Engineer: The target is the FNR/CRP family transcriptional regulator FixKf-related, from Hyphomicrobiales.

Target sequence: MFIESAGNSLRTISGVVAVQPTSLQALFSKLPSESLSAGQTLILEGDVATSVFHVVTGSLRIFRILGDGRRVITGFLHAGDILGMSFKSHYIYTAEAITPVTIRRLSRKSFENEIAISPDLGPAVFHQMSDEMAAAQDQMVLLSTKNAEERLCSFLLKELQRTLDAGARQTTVQLPMTRLDIADYLGLTIETVSRTLTKLSSKGVIETAGRHSVKILKRGKLAQMAGDGDEYEDDWRPATSQPERIRH

Starting binder: MLSAEELERREELKSWFESMKRYFRDRLNRDSRDDSSSDSDSDDGDHSRRADAAILILLELFLDMFFD

Structure prediction before any mutation:
Amino acid sequence: MFIESAGNSLRTISGVVAVQPTSLQALFSKLPSESLSAGQTLILEGDVATSVFHVVTGSLRIFRILGDGRRVITGFLHAGDILGMSFKSHYIYTAEAITPVTIRRLSRKSFENEIAISPDLGPAVFHQMSDEMAAAQDQMVLLSTKNAEERLCSFLLKELQRTLDAGARQTTVQLPMTRLDIADYLGLTIETVSRTLTKLSSKGVIETAGRHSVKILKRGKLAQMAGDGDEYEDDWRPATSQPERIRH
Amino acid sequence: MLSAEELERREELKSWFESMKRYFRDRLNRDSRDDSSSDSDSDDGDHSRRADAAILILLELFLDMFFD
Repeated sequence: MFIESAGNSLRTISGVVAVQPTSLQALFSKLPSESLSAGQTLILEGDVATSVFHVVTGSLRIFRILGDGRRVITGFLHAGDILGMSFKSHYIYTAEAITPVTIRRLSRKSFENEIAISPDLGPAVFHQMSDEMAAAQDQMVLLSTKNAEERLCSFLLKELQRTLDAGARQTTVQLPMTRLDIADYLGLTIETVSRTLTKLSSKGVIETAGRHSVKILKRGKLAQMAGDGDEYEDDWRPATSQPERIRH
Repeated sequence: MLSAEELERREELKSWFESMKRYFRDRLNRDSRDDSSSDSDSDDGDHSRRADAAILILLELFLDMFFD
């Protein structure tokens, strides 16, 4: 006797008989994994969107190419991330492996069908897309208001928070991307990224550990040097606005 | 389900993003003159151009992701 489980096995309250996964990760858990080599393209902007992907191991860079041929890195993906979820008919970005990557793929038709029949997955998709929206807004704020040192410190704090959210107890941050990738993500030159990392190391705020990891030694100082990253919210109002948070 | 008020706010937000996209596109076009003074203050000017390009791309992705 076998019990098939994909999260919750059934949408049970109304007696509807269906096997429904309860998380986006559960949709992919039984699918075979596929491997990509470093540098290999997973999805190309403008291609017909036939699949959605779950990253099992490794890291990818997300980018678009400008009309003049320049590359703009808009994000990085890591184990646990899901990509290709836009409901547009064509992919809206390019994803390329930074490291060897394993993924699991689901056809877009199957993905859409699972969302349509599961009461838990629709909210999960909207939550995921809301998080991506918030991340994009934070990045635009960073690019429009922060100097080079603030941008790099903000990046390191974001990567530290991701590491801590994944359950790590240590302050060593993995940076599988190149210094050029970091520069293209932050709107800086590679020389400025390198100089700023050296400055942070000389101040004892960080310690480089090989080419692809950084230990955060003084998180509080890093946050101060990032320009107090929680001070700026998704706020469309002028910078001089003061929300009423005072006690009268 | 969006109420009439929510649809109006969504259209106002979309219009704001389209205006910002136009603003940054126009800035980049003015800065793309090849014989401009890119050599003076080159890091600050270069960082500003890179940031504007990245912001434009993020605005395009945002509009594509959440609006028609």

No one has measured binding here; the structures and the outcomes alike come from a structure prediction model.

Engineer: Trial 1 makes three mutations together in the starting design, p.Arg50Asn/Phe66Met/Asp68Tyr. The first two are in the binder's second helix and the third is at its C-terminal end. What happens?

Analyst: The combination is predicted to be harmful, so the starting design stays the best so far. In that design, Arg50 forms a salt bridge with target Asp184 and touches Gly187 and Leu188, Phe66 sits against Met129 and Met133, and the backbone of Asp68 hydrogen-bonds to Lys88. The model can't place the triple mutant with confidence, so there are no new contacts to compare. Asparagine has no charge to offer Asp184, which may contribute, but the three changes can't be separated.

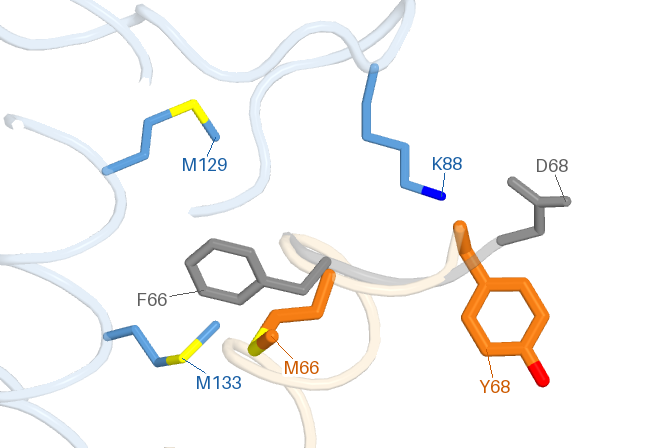
Close-up of p.Phe66Met and p.Asp68Tyr laid onto the earlier design's pose, with the old side chains in gray, the new ones in orange, and target residues Lys88, Met129 and Met133 in blue. In every panel, a dashed line is a polar contact in that particular model; a bond that most other predictions lack is treated as absent in the text.

Engineer: Trial 2 returns to the starting design and makes one mutation in helix 2, p.Ile57Thr. Does it matter?

Analyst: It is predicted to be helpful, and the mutant becomes the best design so far. Ile57 lies against target Arg64, Leu66 and Val72; Thr57 keeps Arg64 and Val72 but gives up Leu66. Elsewhere, binder Arg50 now reaches Thr189 and binder Asp64 reaches Lys88. One inference is that a smaller, more polar side chain is better suited to a spot beside a charged arginine.

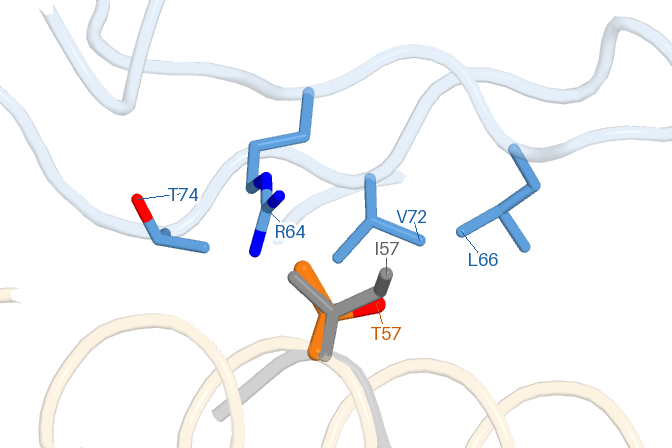
Close-up of p.Ile57Thr with target residues Arg64, Leu66, Val72 and Thr74.

Engineer: Trial 3 keeps Thr57 and adds p.Leu2Phe, in the loop before the first helix. What does the larger side chain do?

Analyst: It is predicted to be harmless, neither better nor worse, so the best design so far keeps Leu2. Leu2 has no steady contact with the target, while Phe2 rests against Phe126. That is a plausible meeting of two aromatic rings, but binder Arg50 loses its contact with Thr189, and the new contact brings no predicted gain.

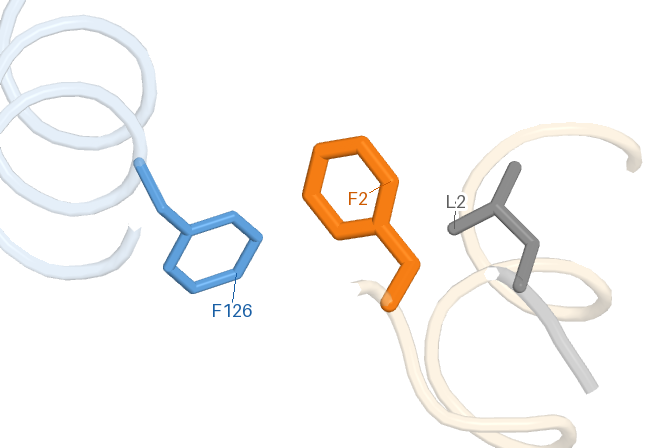
Close-up of p.Leu2Phe with target residue Phe126.

Engineer: Trial 4 goes to helix 2, with p.Arg50Ile on the best design so far. Can an aliphatic residue stand in for the arginine?

Analyst: No, this one is predicted to be very harmful, and Arg50 stays. Arg50 lies along target residues Gly187, Leu188 and Thr189. With Ile50 the model finds no reliable placement, so its contacts can't be read. The likely loss is the positive charge, since the acidic Asp184 is close by.

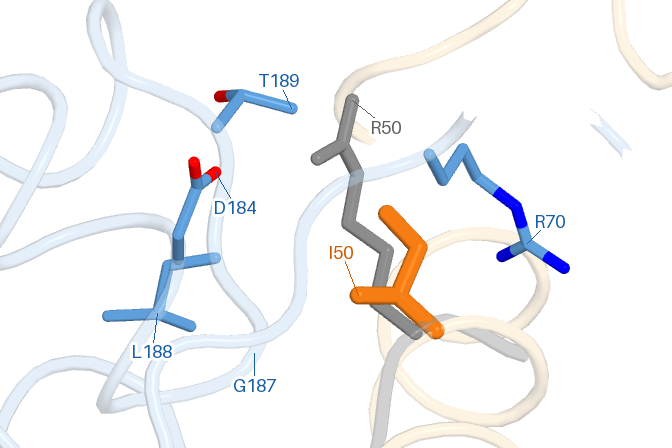
Close-up of p.Arg50Ile with target residues Arg70, Asp184, Gly187, Leu188 and Thr189.

Engineer: Trial 5 tests p.Leu58Tyr, again in helix 2. Is there room for an aromatic ring?

Analyst: The mutant is a poorer predicted binder, and the best design so far is unchanged. Leu58 touches target Thr74, Gln139 and Met140. Tyr58 leaves the complex without a dependable predicted arrangement. Tyrosine is bulkier and more polar than leucine, so a poor fit is a reasonable inference, though no modelled contacts confirm it.

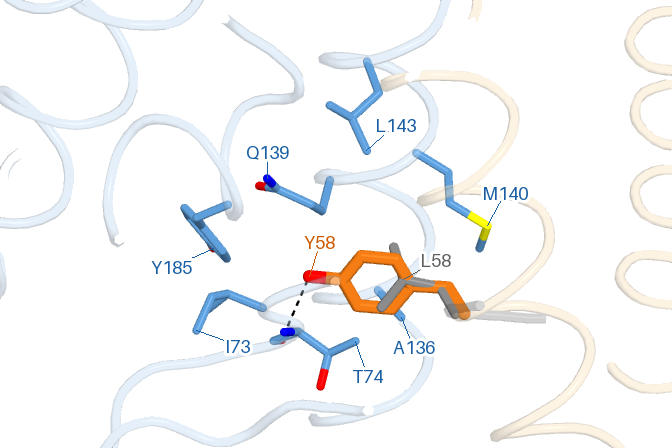
Close-up of p.Leu58Tyr with target residues Ile73, Thr74, Ala136, Gln139, Met140, Leu143 and Tyr185.

Engineer: Trial 6 is back at position 50 with p.Arg50Leu. Does leucine fare differently from isoleucine?

Analyst: It too is predicted to be harmful, though less severely than isoleucine, and Arg50 is kept. The contacts at stake are the same: Gly187, Leu188 and Thr189 on the target. Once more the model is unsure where the binder sits. Leucine is flexible and greasy but uncharged, which fits the idea that the charge matters here.

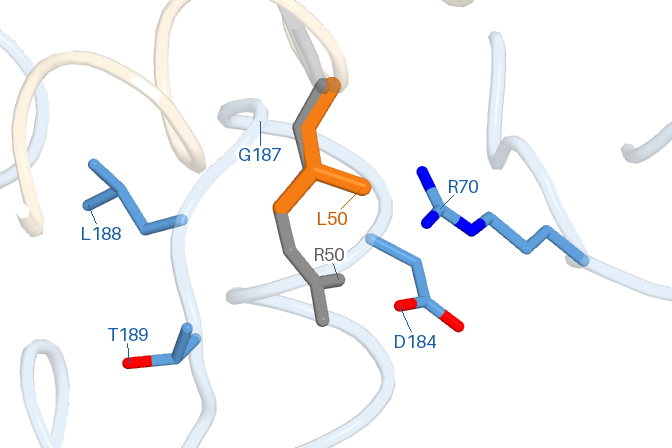
Close-up of p.Arg50Leu with target residues Arg70, Asp184, Gly187, Leu188 and Thr189.

Engineer: Trial 7 combines three conservative mutations in helix 2, p.Ala54Val/Leu58Ile/Asp64Glu. How does the set do?

Analyst: The triple mutant is a better predicted binder and becomes the best design so far. Ala54 touches only target Leu143, whereas Val54 also meets Val72. Ile58 keeps all of Leu58's contacts: Thr74, Gln139 and Met140. Binder Asp64 touches Lys88 and Ile92; Glu64 keeps Ile92 and forms a salt bridge with target Arg64. In exchange, binder Glu60 loses its own salt bridge with that arginine, and Arg50 loses Thr189. The extra nonpolar contact from Val54 may help, but nothing here isolates any one mutation.

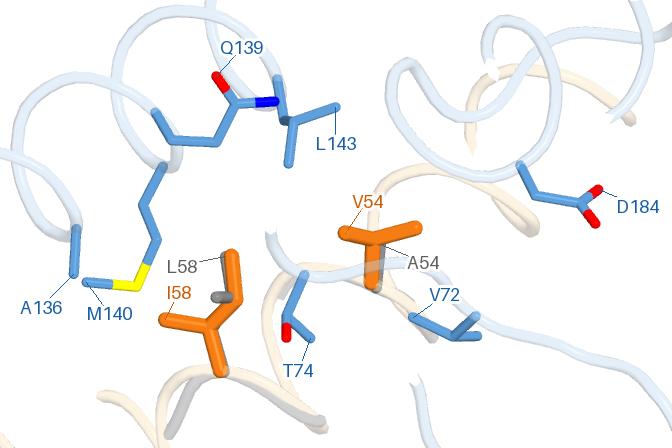
Close-up of p.Leu58Ile and p.Ala54Val with target residues Val72, Thr74, Ala136, Gln139, Met140, Leu143 and Asp184.

Engineer: Trial 8 builds on that design with p.Leu2Ala/Phe62Leu/Phe66Thr, so two aromatics near the end of helix 2 shrink. What follows?

Analyst: The set is predicted to be harmless, with no real change, and it isn't carried forward. Position 2 has no steady contact before or after. Phe62 touches target Glu132, Met133 and Ala136, and Leu62 loses only Glu132. Phe66 touches Met129 and Met133, and Thr66 keeps only Met133. Meanwhile Ile58 gains Ala136, and binder Glu60 regains its salt bridge with target Arg64. Those gains may offset the losses.

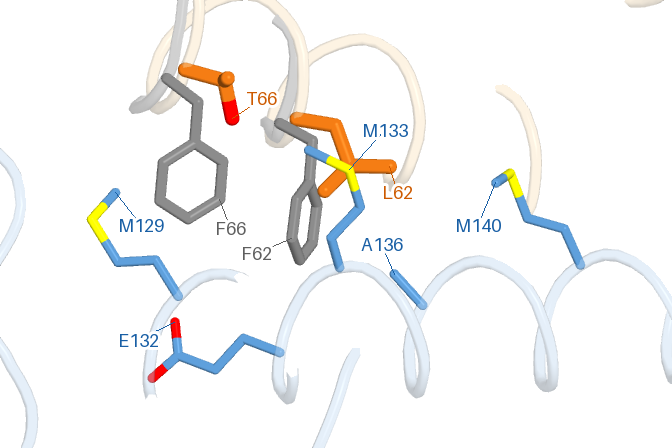
Close-up of p.Phe62Leu and p.Phe66Thr with target residues Met129, Glu132, Met133, Ala136 and Met140.

Engineer: Trial 9 makes a single mutation in helix 2, p.Leu59Ala, on the best design so far. What does cutting back this side chain do?

Analyst: It is predicted to be very helpful, and the mutant is the new best design so far. Leu59 presses on target Met140, a contact that nearly vanishes with Ala59. Others appear: from helix 1, Phe17 reaches Ala136 and Met20 reaches Met140, while Leu61 in helix 2 swaps target Arg64 for Tyr93. The smaller alanine may make room for helix 1 to meet the target.

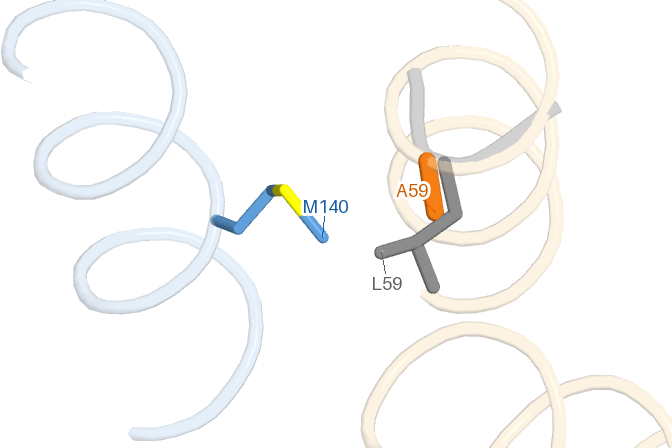
Close-up of p.Leu59Ala with target residue Met140.

Engineer: Trial 10 takes that design and adds p.Ile58Arg/Glu60Val/Phe67Tyr, all in helix 2. Do they suit it?

Analyst: Together they are predicted to be very harmful, so none is kept. Ile58 touches target Thr74, Gln139 and Met140. Arg58 holds on to Thr74 and Met140, adds Ala136, and hydrogen-bonds to Gln139 and to the backbone of Thr74. Position 60 grazes target Arg64 either way. Phe67 loses Met133 when it becomes tyrosine and just brushes Lys88, while Phe62 loses Ala136 and Phe66 loses Met133. A charge placed among largely nonpolar contacts may cost more than the new hydrogen bonds return, but the trial doesn't single out one culprit.

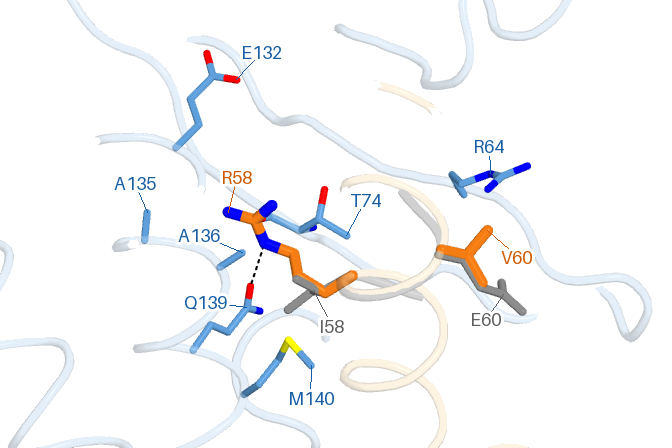
Close-up of p.Ile58Arg and p.Glu60Val with target residues Arg64, Thr74, Glu132, Ala135, Ala136, Gln139 and Met140.

Engineer: Trial 11 tries p.Glu6Asp/Phe24Gln/Phe62Asn on the best design so far, the first two in helix 1 and the third in helix 2. What is the result?

Analyst: The set is predicted to be harmless, and the best design so far stands. Asp6 keeps Glu6's contact with target Phe126 and adds a hydrogen bond to His127. Gln24 loses Phe24's contact with Ser144. Asn62 keeps only a trace of Phe62's contacts with Met133 and Ala136, and none with Glu132. Leu13 gains Ser130 and Ile58 gains Ala136, which may compensate.

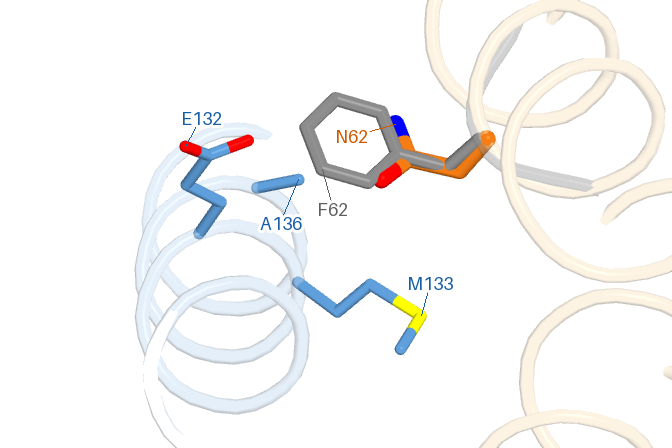
Close-up of p.Phe62Asn with target residues Glu132, Met133 and Ala136.

Engineer: Trial 12 tests p.Glu6Ile/Phe17Leu/Glu64His, two mutations in helix 1 and one in helix 2. Are they tolerated?

Analyst: Not as a set: it is a poorer predicted binder and is left behind. Ile6 has only a faint contact with target Phe126, and Leu2 loses that residue altogether. Phe17 spans Met133, Ala136, Gln137 and Met140, while the smaller Leu17 reaches just the two methionines. His64 keeps Ile92, and its backbone hydrogen-bonds to Lys88, as does that of Asp68. The thinner helix 1 contacts may outweigh these gains, but the blame can't be divided.

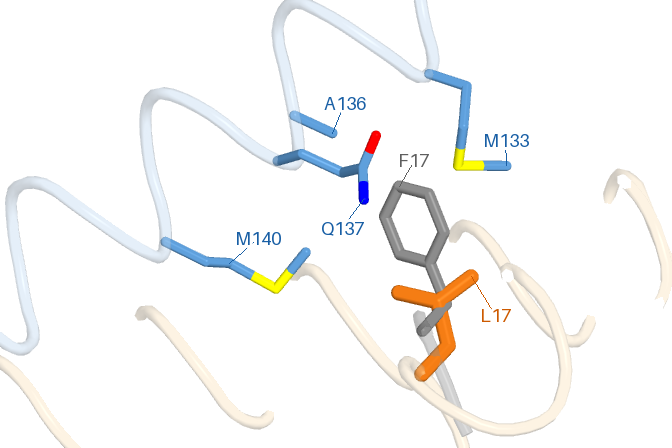
Close-up of p.Phe17Leu with target residues Met133, Ala136, Gln137 and Met140.

Engineer: Trial 13 makes p.Leu61Ser in helix 2 of the best design so far. Can a small polar residue serve there?

Analyst: It is predicted to be harmless, though no improvement, so Leu61 stays. Leu61 touches target Thr74, Ile92 and Tyr93. Ser61 gives up all three but hydrogen-bonds to target Arg64, which also gains a salt bridge from binder Glu64. Polar contacts may be making up for the lost nonpolar ones.

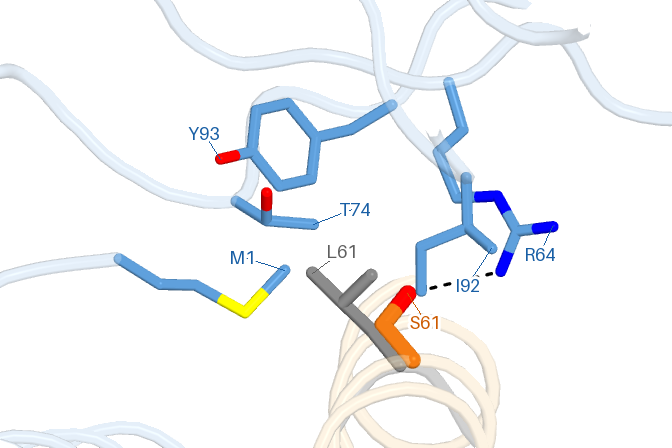
Close-up of p.Leu61Ser with target residues Met1, Arg64, Thr74, Ile92 and Tyr93.

Engineer: Trial 14 puts p.Leu61Ile at the same position. Does the branched side chain change anything?

Analyst: Little changes: the mutant is on a par with the best design so far, which remains in place. Ile61 keeps Thr74, Ile92 and Tyr93 and adds target Arg64. Thr57 also gains Thr74, and binder Glu60 gains a salt bridge with target Arg64. The contacts don't explain why these additions bring no predicted benefit.

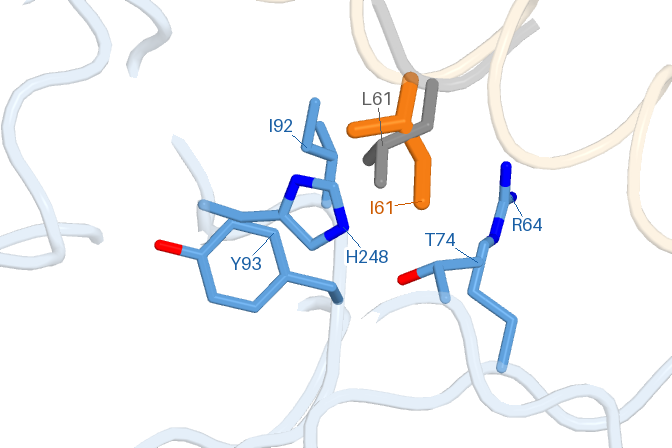
Close-up of p.Leu61Ile with target residues Arg64, Thr74, Ile92, Tyr93 and His248.

Engineer: Trial 15 tests p.His47Tyr, near the start of helix 2. What becomes of the histidine's contacts?

Analyst: They disappear, yet the mutation is predicted to be harmless, and His47 is retained. His47 touches target Leu188 and Thr192, and its side chain hydrogen-bonds to Thr192 and to the backbone of Thr189. Tyr47 has no steady contact, though Arg50 picks up Thr189. That one gain hardly explains the even result; perhaps this edge of the interface contributes little.

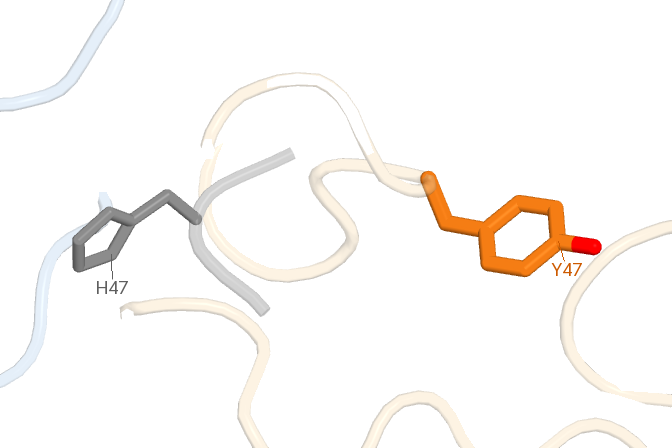
Close-up of p.His47Tyr with the old binder laid onto the new pose, where no target residue is close enough to be drawn.

Engineer: Which design comes out on top overall?

Analyst: The one from trial 9, a far better predicted binder than the start. It carries p.Ala54Val/Ile57Thr/Leu58Ile/Leu59Ala/Asp64Glu.

Final binder: MLSAEELERREELKSWFESMKRYFRDRLNRDSRDDSSSDSDSDDGDHSRRADAVILTIAELFLEMFFD

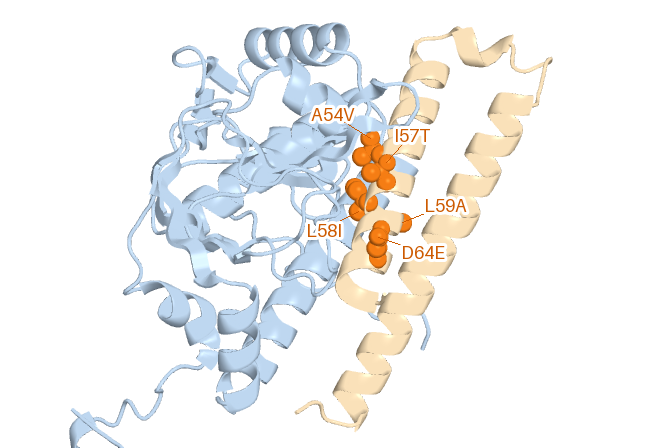
The whole final complex, with the target in pale blue, the binder in pale orange, and the side chains that differ from the start as orange spheres.

Engineer: So what does this target want from a binder?

Analyst: The predictions favor a nonpolar face on helix 2, set against the target's long helix from Met129 to Ser144 and the neighboring strands. Position 58 wants a mid-sized aliphatic: tyrosine alone is harmful there, and arginine is part of a very harmful set. Valine at 54 adds contact, but its benefit is known only in combination. Threonine suits position 57, beside target Arg64, and alanine suits 59, where bulk seems to get in the way.

Position 50 wants arginine, near Asp184 and the loop at Gly187 and Leu188. Both aliphatic replacements are harmful, and asparagine appears only in a harmful set. In helix 1, Phe17 makes broad contact with the target's long helix and is worth keeping, though leucine was tested only alongside other changes.

Other positions are more forgiving. Leu61 and His47 can each be replaced without predicted harm, and Phe62 changes within two harmless sets, so a long list of contacts doesn't prove that a residue matters. What to avoid, then, is losing the charge at 50, putting bulk or charge at 58, and counting new hydrogen bonds as a sure gain.